A phenylalanine at the very end of the target chain was the landmark of this site, an aromatic ring beside helices rich in charged side chains. The target was a thioredoxin-like fold domain-containing protein from Deferribacterales, and the binder was a nanobody. Every gain, loss and tie described here, like every structure, was computed rather than measured.

The target: MVHIEVFYNGNVDRETPDIVENIKYKFGKNVNVKLYDTNETAIPEKYGIINPPVVVIDGKKVIKLSGKDSLEEIVTKAIF

The starting nanobody: EVQLVESGGGVVQPGRSLRLSCAASGFTLSNHWMHWVRQAPGKGLEWIGNIDTDGSILYNPSLKSLVTISRDDSTNTLYLQMNSLRAEDTAIYYCARLDYKDGKGVTIYWGKGTLVTVSS

The predicted pose of the binder on its target:
Amino acid sequence: MVHIEVFYNGNVDRETPDIVENIKYKFGKNVNVKLYDTNETAIPEKYGIINPPVVVIDGKKVIKLSGKDSLEEIVTKAIF
Amino acid sequence: EVQLVESGGGVVQPGRSLRLSCAASGFTLSNHWMHWVRQAPGKGLEWIGNIDTDGSILYNPSLKSLVTISRDDSTNTLYLQMNSLRAEDTAIYYCARLDYKDGKGVTIYWGKGTLVTVSS
């Protein structure tokens, strides 16, 4: 199972929640996805200074999201 | 029974092209989420790309310039075209069918694999 944290800015980003729902739909129980609005939850300092939206894989790999295909690519690579 | 049989592997020189085939039986390819995956000697699996039921294709960005995925529905066959092959492209290449359900997880049906050796 791959553990994923997604941080997005809920004031300006209306796409990331839908992208996460599609990932949950496609991958089901093979992925655990937690979605955080940065206006409510700060990105932990251990992940560095990076602008949302960002993905953290298994608490270690931090990747900037650049659209819906970016998250599917990241998750698919992590499952294999 | 679901079966996936890859073919087209072999020994090729660097810089050459190669097309791999994945013949599917027991199901209709275009109704399923199909992937290409490779495993280099002593390495883990590396995802190459996929084609979804609507025909949309997504590639691993590190390989995008080197590969093309296509599907022939009349022969129920998935293809991987590889160009400008390098020694690091030496691997066993697998096609895979991924079945997904809302909240129920992914089931993976693997092909047998086909070996590609890129050697001068």

We number each chain sequentially, without an antibody scheme. That phenylalanine, target Phe80, lay against the binder's His35, Val37, Leu45, Trp47, Leu98 and Trp110. On one side, CDR2 met the target's acidic Asp69, Glu72 and Glu73. On the other, CDR3 ran along the target from Tyr25 to Asn30.

## Position 105

The first variant, p.Gly105Ile in CDR3, came out behind the starting design in the prediction and was dropped. The glycine had only grazed the target from Phe27 to Asn30, and with isoleucine the complex could not be modelled reliably. A branched side chain may not have fitted so near that loop.

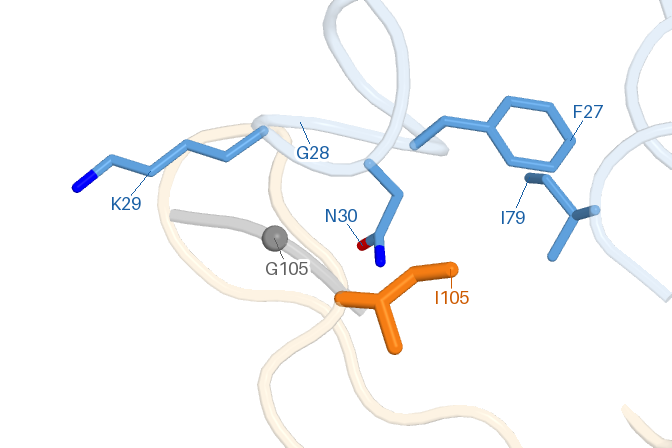
The p.Gly105Ile variant is laid onto the earlier pose near target Phe27 to Asn30, with the old side chain gray, the new one orange and target residues blue. Throughout, dashed lines are the polar contacts of just the one model drawn; some don't hold up in repeat predictions, and the text doesn't count them.

## Positions 33 and 52

Next, p.Trp33Glu + p.Asp52Lys came out far ahead in the prediction and became the best design so far. In CDR1, Trp33 had rested on target Lys26 and Phe27, while Asp52 in CDR2 had formed a salt bridge with that lysine. Now Glu33 took over the bridge, and Lys52 paired with target Glu72.

Notice that each new residue also sat near a like charge, Glu33 by target Glu72 and Lys52 by target Lys26, so the alternating charges probably worked as a network. Elsewhere, binder Asp102 and the Gly103 backbone gained hydrogen bonds to target Tyr25, while binder Pro61 left target Glu73. Neither substitution was tested alone.

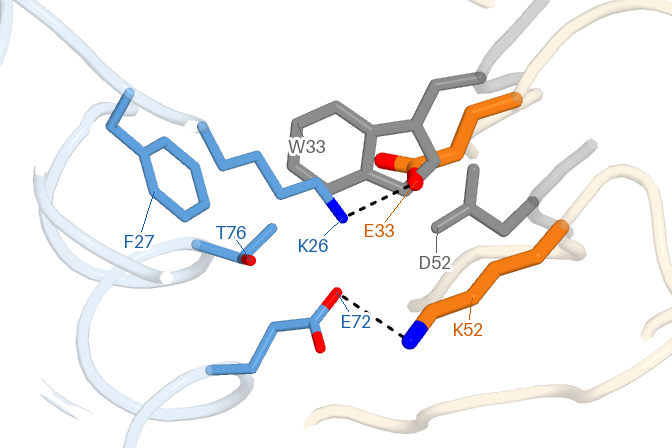
Here p.Trp33Glu + p.Asp52Lys appears with target Lys26, Phe27, Glu72 and Thr76.

## Positions 33 and 102

With p.Glu33Met + p.Asp102Glu, the design fell far behind the best design so far in the prediction. No dependable pose emerged. Methionine could not keep the salt bridge to target Lys26, and the longer acid in CDR3 may have disturbed the hydrogen bond to target Tyr25.

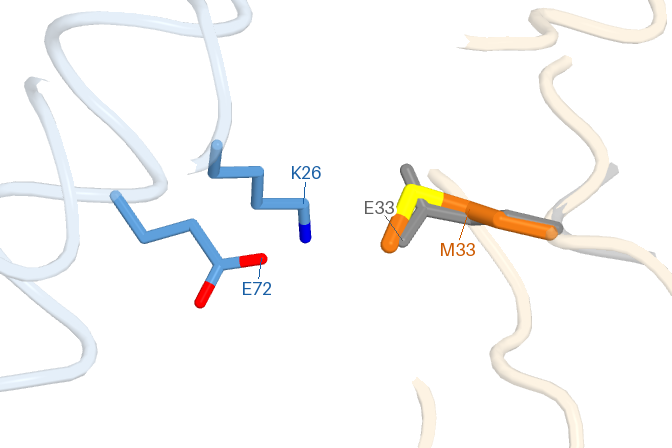
The p.Glu33Met substitution is overlaid on the earlier pose beside target Lys26 and Glu72.

## Position 33

The single substitution p.Glu33Ile also came out far behind in the prediction, leaving the binder's placement uncertain. This isolated the glutamate, and suggested that a hydrophobic residue could not replace an acid situated near both target Lys26 and the binder's own Lys52.

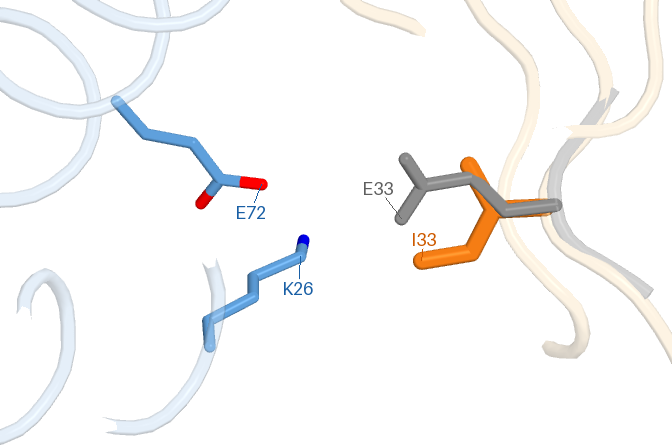
Target Lys26 and Glu72 accompany p.Glu33Ile, laid onto the earlier pose.

## Position 103

In CDR3, p.Gly103Ala came out about level in the prediction and was not kept. Glycine had made a backbone-to-backbone hydrogen bond with target Tyr25, whereas the alanine backbone bonded to target Lys29. One interaction apparently made up for the other.

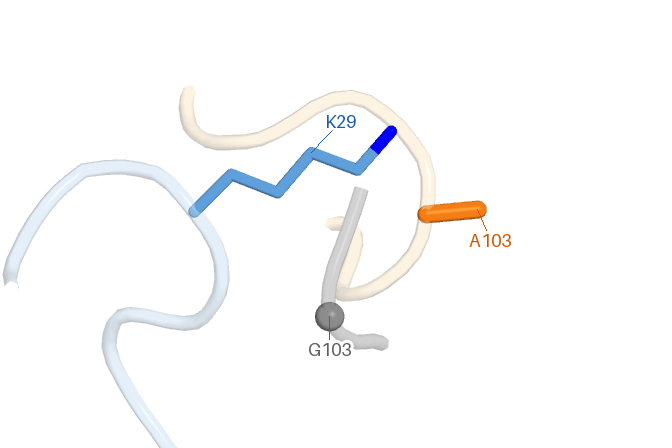
The p.Gly103Ala substitution is shown by target Lys29, with the old binder laid onto the new pose.

## Positions 58 and 100

The prediction put p.Leu58Lys + p.Tyr100Asp far behind. Leu58 in CDR2 had lain against target Asp69, Glu72 and Glu73, and Tyr100 in CDR3 against target Lys26 and Phe27. The new charges looked complementary on paper, yet yielded no trustworthy complex. Lost packing at either position may have outweighed any attraction.

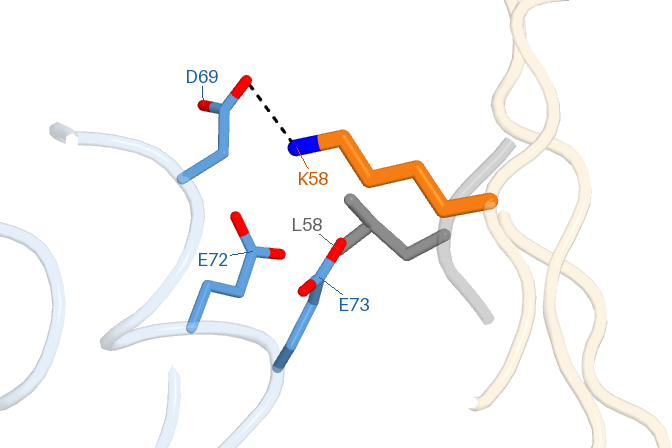
This view shows p.Leu58Lys with target Asp69, Glu72 and Glu73.

## Positions 33 and 105

The pair p.Glu33Tyr + p.Gly105Met finished far behind in the prediction, without a reliable pose. It removed the acid facing target Lys26 and added bulk beside target Phe27 to Asn30. Both changes echoed earlier losses, though their shares could not be separated.

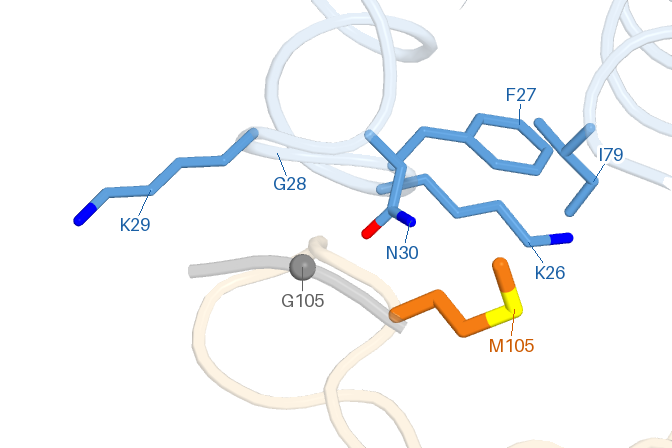
The p.Gly105Met substitution is overlaid on the earlier pose near target Lys26 to Asn30 and Ile79.

## Position 103 revisited

For p.Gly103Tyr, the prediction was roughly a tie, and glycine stayed. Tyrosine preserved the backbone bond to target Tyr25, leaned on target Lys24 and Tyr25, and added a hydrogen bond to target Glu21. The extra contacts brought no clear advantage, for reasons they did not reveal.

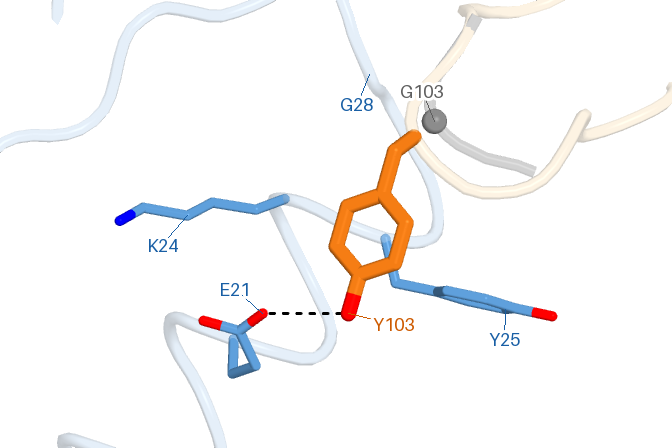
Here p.Gly103Tyr is drawn with target Glu21, Lys24, Tyr25 and Gly28.

## Positions 98 and 103

The CDR3 variant p.Leu98Phe + p.Gly103Trp came out far behind in the prediction and could not be placed with confidence. Leu98 had touched target Phe80, where a larger ring might have caused crowding. Position 103 had accepted alanine and tyrosine, which cast suspicion on position 98 without clearing the tryptophan.

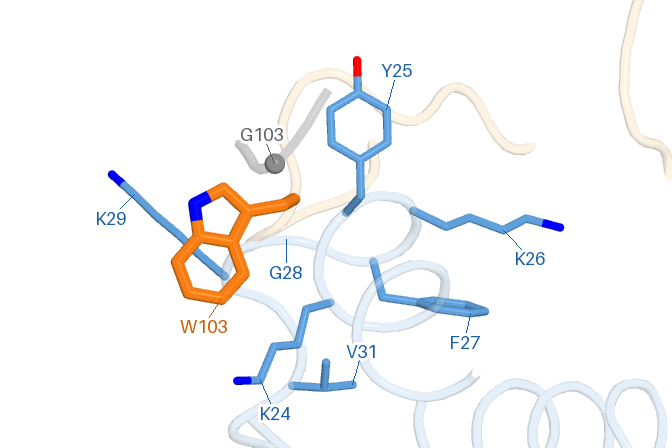
The p.Gly103Trp substitution is laid onto the earlier pose beside target Lys24 to Lys29.

## Positions 100 and 101

Then p.Tyr100Phe + p.Lys101Pro came out ahead in the prediction, and both substitutions were carried forward. Phe100 covered target Lys26 and Phe27 as tyrosine had, and neither residue at binder position 101 held a steady target contact. Binder Gly103 even lost its backbone bond to target Tyr25. The contacts therefore did not explain the gain. Proline may have stiffened CDR3, or the ring may have sat better without its hydroxyl.

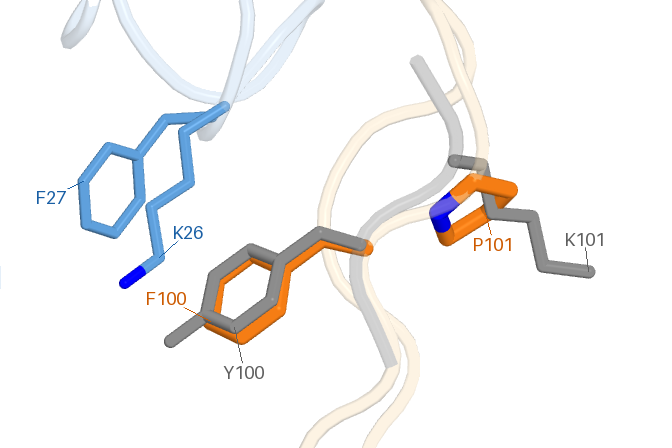
Target Lys26 and Phe27 are shown with p.Tyr100Phe + p.Lys101Pro.

## Positions 98 and 103 revisited

On this new background, p.Leu98Phe + p.Gly103Trp again landed far behind in the prediction, with no convincing pose. Binder Leu98 had still been touching target Phe80, while Gly103 had only brushed target Gly28 and Lys29. The altered loop seemed no more able to accommodate this pair of rings.

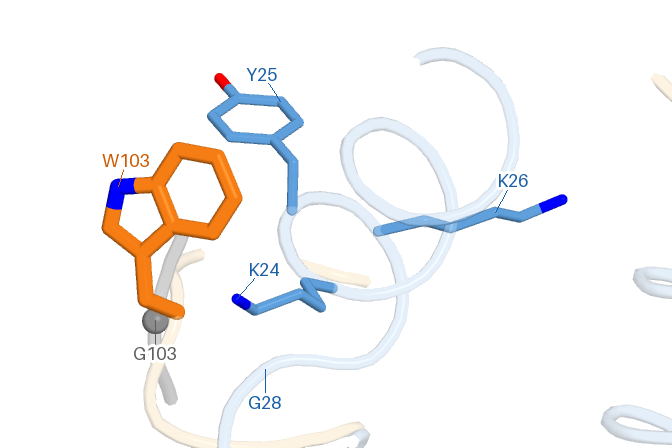
Here p.Gly103Trp is overlaid on the earlier pose near target Lys24, Tyr25, Lys26 and Gly28.

## Positions 58 and 98

The variant p.Leu58Arg + p.Leu98Trp came out far behind in the prediction. It replaced the leucines against the target's acidic helix and Phe80, and no credible arrangement remained. Every aromatic tried at binder position 98 had now accompanied a large loss, though always with a second substitution.

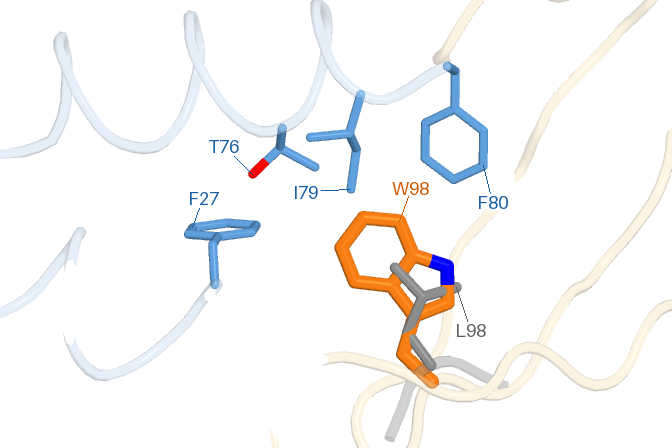
The p.Leu98Trp substitution is laid onto the earlier pose among target Phe27, Thr76, Ile79 and Phe80.

## Position 58

In CDR2, p.Leu58Ile came out behind in the prediction. Isoleucine met the same target residues, Asp69, Glu72 and Glu73, and binder Pro61 regained contact with target Glu73. Nothing there accounted for the loss, but branching nearer the backbone may have fitted the helix less well.

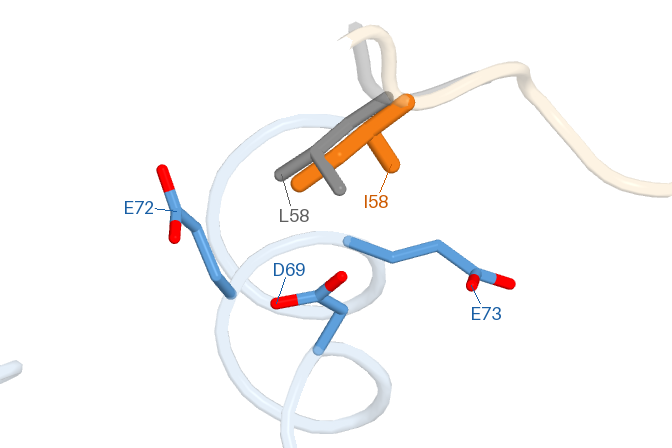
Target Asp69, Glu72 and Glu73 appear beside p.Leu58Ile.

## Position 57

One residue away, p.Ile57Asn moved ahead in the prediction and became the best design so far. Neither side chain had a lasting contact with the target, so the effect was presumably indirect. A polar residue may have better suited the solvent exposure or shape of CDR2.

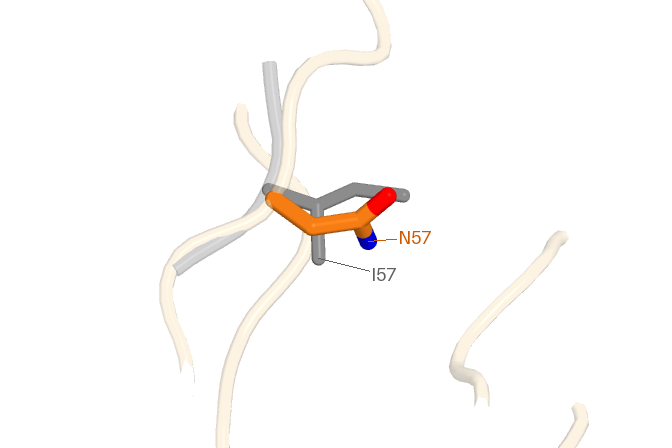
The p.Ile57Asn substitution is shown with no target residue close enough to draw.

## Position 104

The prediction was essentially unchanged by p.Lys104Glu, which was not retained. This CDR3 lysine had only skimmed target Lys29, and glutamate formed a salt bridge with it. Charged groups give up some hydration to pair, which may have cancelled the benefit.

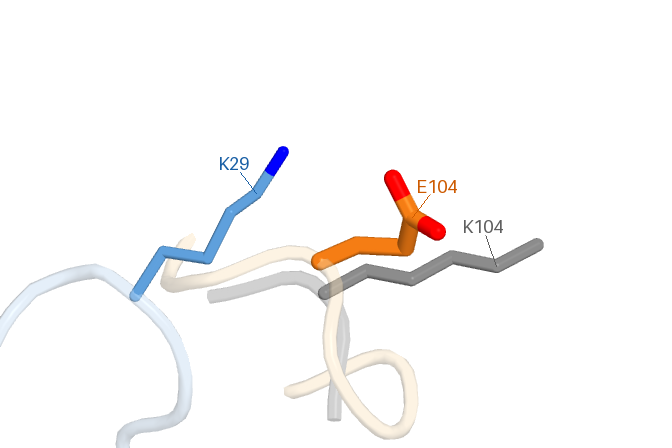
Here p.Lys104Glu is drawn with target Lys29.

## Position 31

In CDR1, p.Asn31Ser came out about even in the prediction, so asparagine remained. Neither small polar residue engaged the target steadily, which fitted the neutral result.

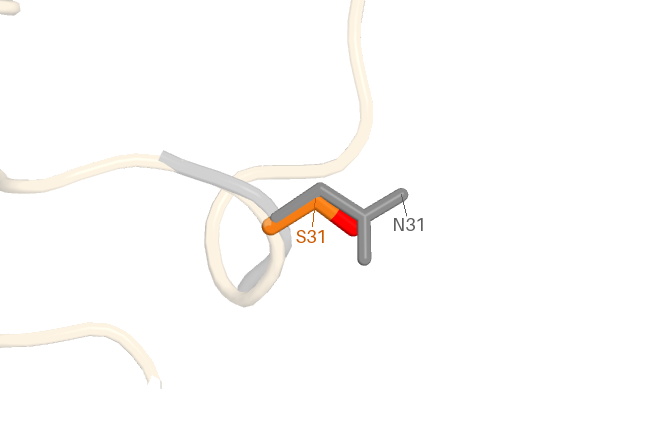
This view shows p.Asn31Ser, with no target residue within drawing range.

## Positions 102 and 104

With p.Asp102Ala + p.Lys104Trp, the design fell behind in the prediction. Alanine gave up the hydrogen bond and packing with target Tyr25, while tryptophan, like lysine, hardly reached target Lys29. Framework Leu45 also lost touch with target Phe80. The lost contacts offered a plausible explanation, without singling out either substitution.

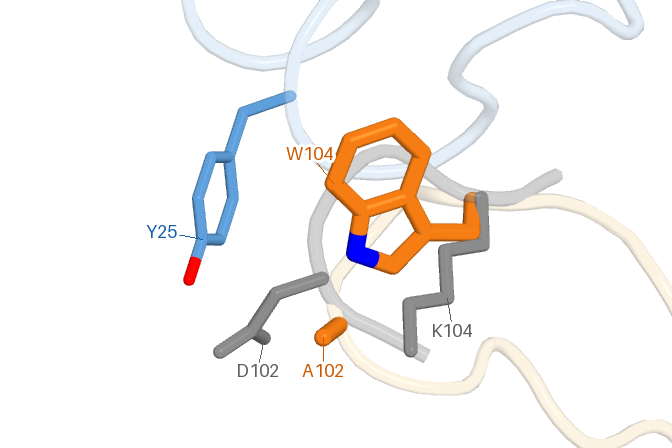
Target Tyr25 is shown with p.Asp102Ala + p.Lys104Trp.

## Positions 58 and 102

The prediction placed p.Leu58His + p.Asp102Phe behind the best design so far. Histidine kept contact with target Glu73 but not Asp69 or Glu72. Phenylalanine still lay against target Tyr25, without the hydrogen bond. Either loss could have mattered.

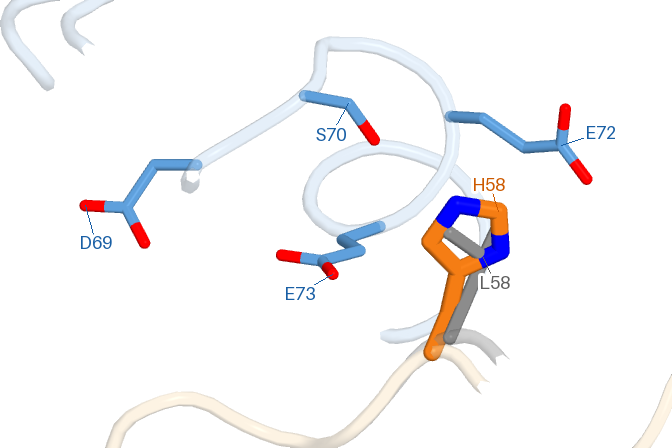
The p.Leu58His substitution appears with target Asp69, Ser70, Glu72 and Glu73.

## What the predictions favored

The best design overall carried p.Trp33Glu + p.Asp52Lys + p.Ile57Asn + p.Tyr100Phe + p.Lys101Pro. It came out far ahead of the start in the prediction, with moderate confidence in its modelled interface.

Its sequence: EVQLVESGGGVVQPGRSLRLSCAASGFTLSNHEMHWVRQAPGKGLEWIGNIKTDGSNLYNPSLKSLVTISRDDSTNTLYLQMNSLRAEDTAIYYCARLDFPDGKGVTIYWGKGTLVTVSS

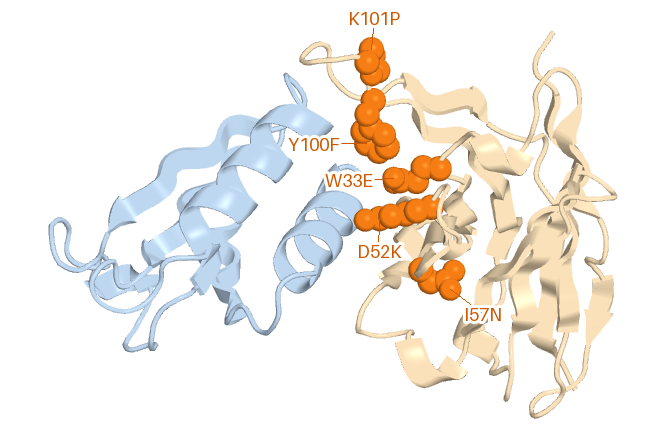
The whole final complex shows the target in pale blue, the binder in pale orange and the side chains that differ from the start as orange spheres.

So what did this target want? The predictions favored a hydrophobic cradle for target Phe80, formed by binder Val37, Leu45, Trp47, Leu98, Ile108 and Trp110. Beside it, they favored an acid at binder position 33 together with a base at 52, matching target Lys26 and Glu72. Along the acidic helix, leucine did best at binder position 58, while framework Lys64 bridged to target Glu73 and framework Trp47 and Asn60 met target Lys77.

In CDR3, the preferred design had an aromatic ring at 100 over target Lys26 and Phe27, an aspartate at 102 bonded to target Tyr25, and Val106 against target Phe27 and Asn30. Away from direct contact, the predictions favored binder Asn57, and Pro101 in company with Phe100.

They argued against replacing binder Glu33 with an uncharged, hydrophobic residue, exchanging Leu58, or adding bulk at Gly105. On the weaker evidence of paired substitutions, they also disfavored aromatics at 98, an acid at 100 and the loss of Asp102. New contacts at binder positions 103 and 104 were not enough to put a design ahead.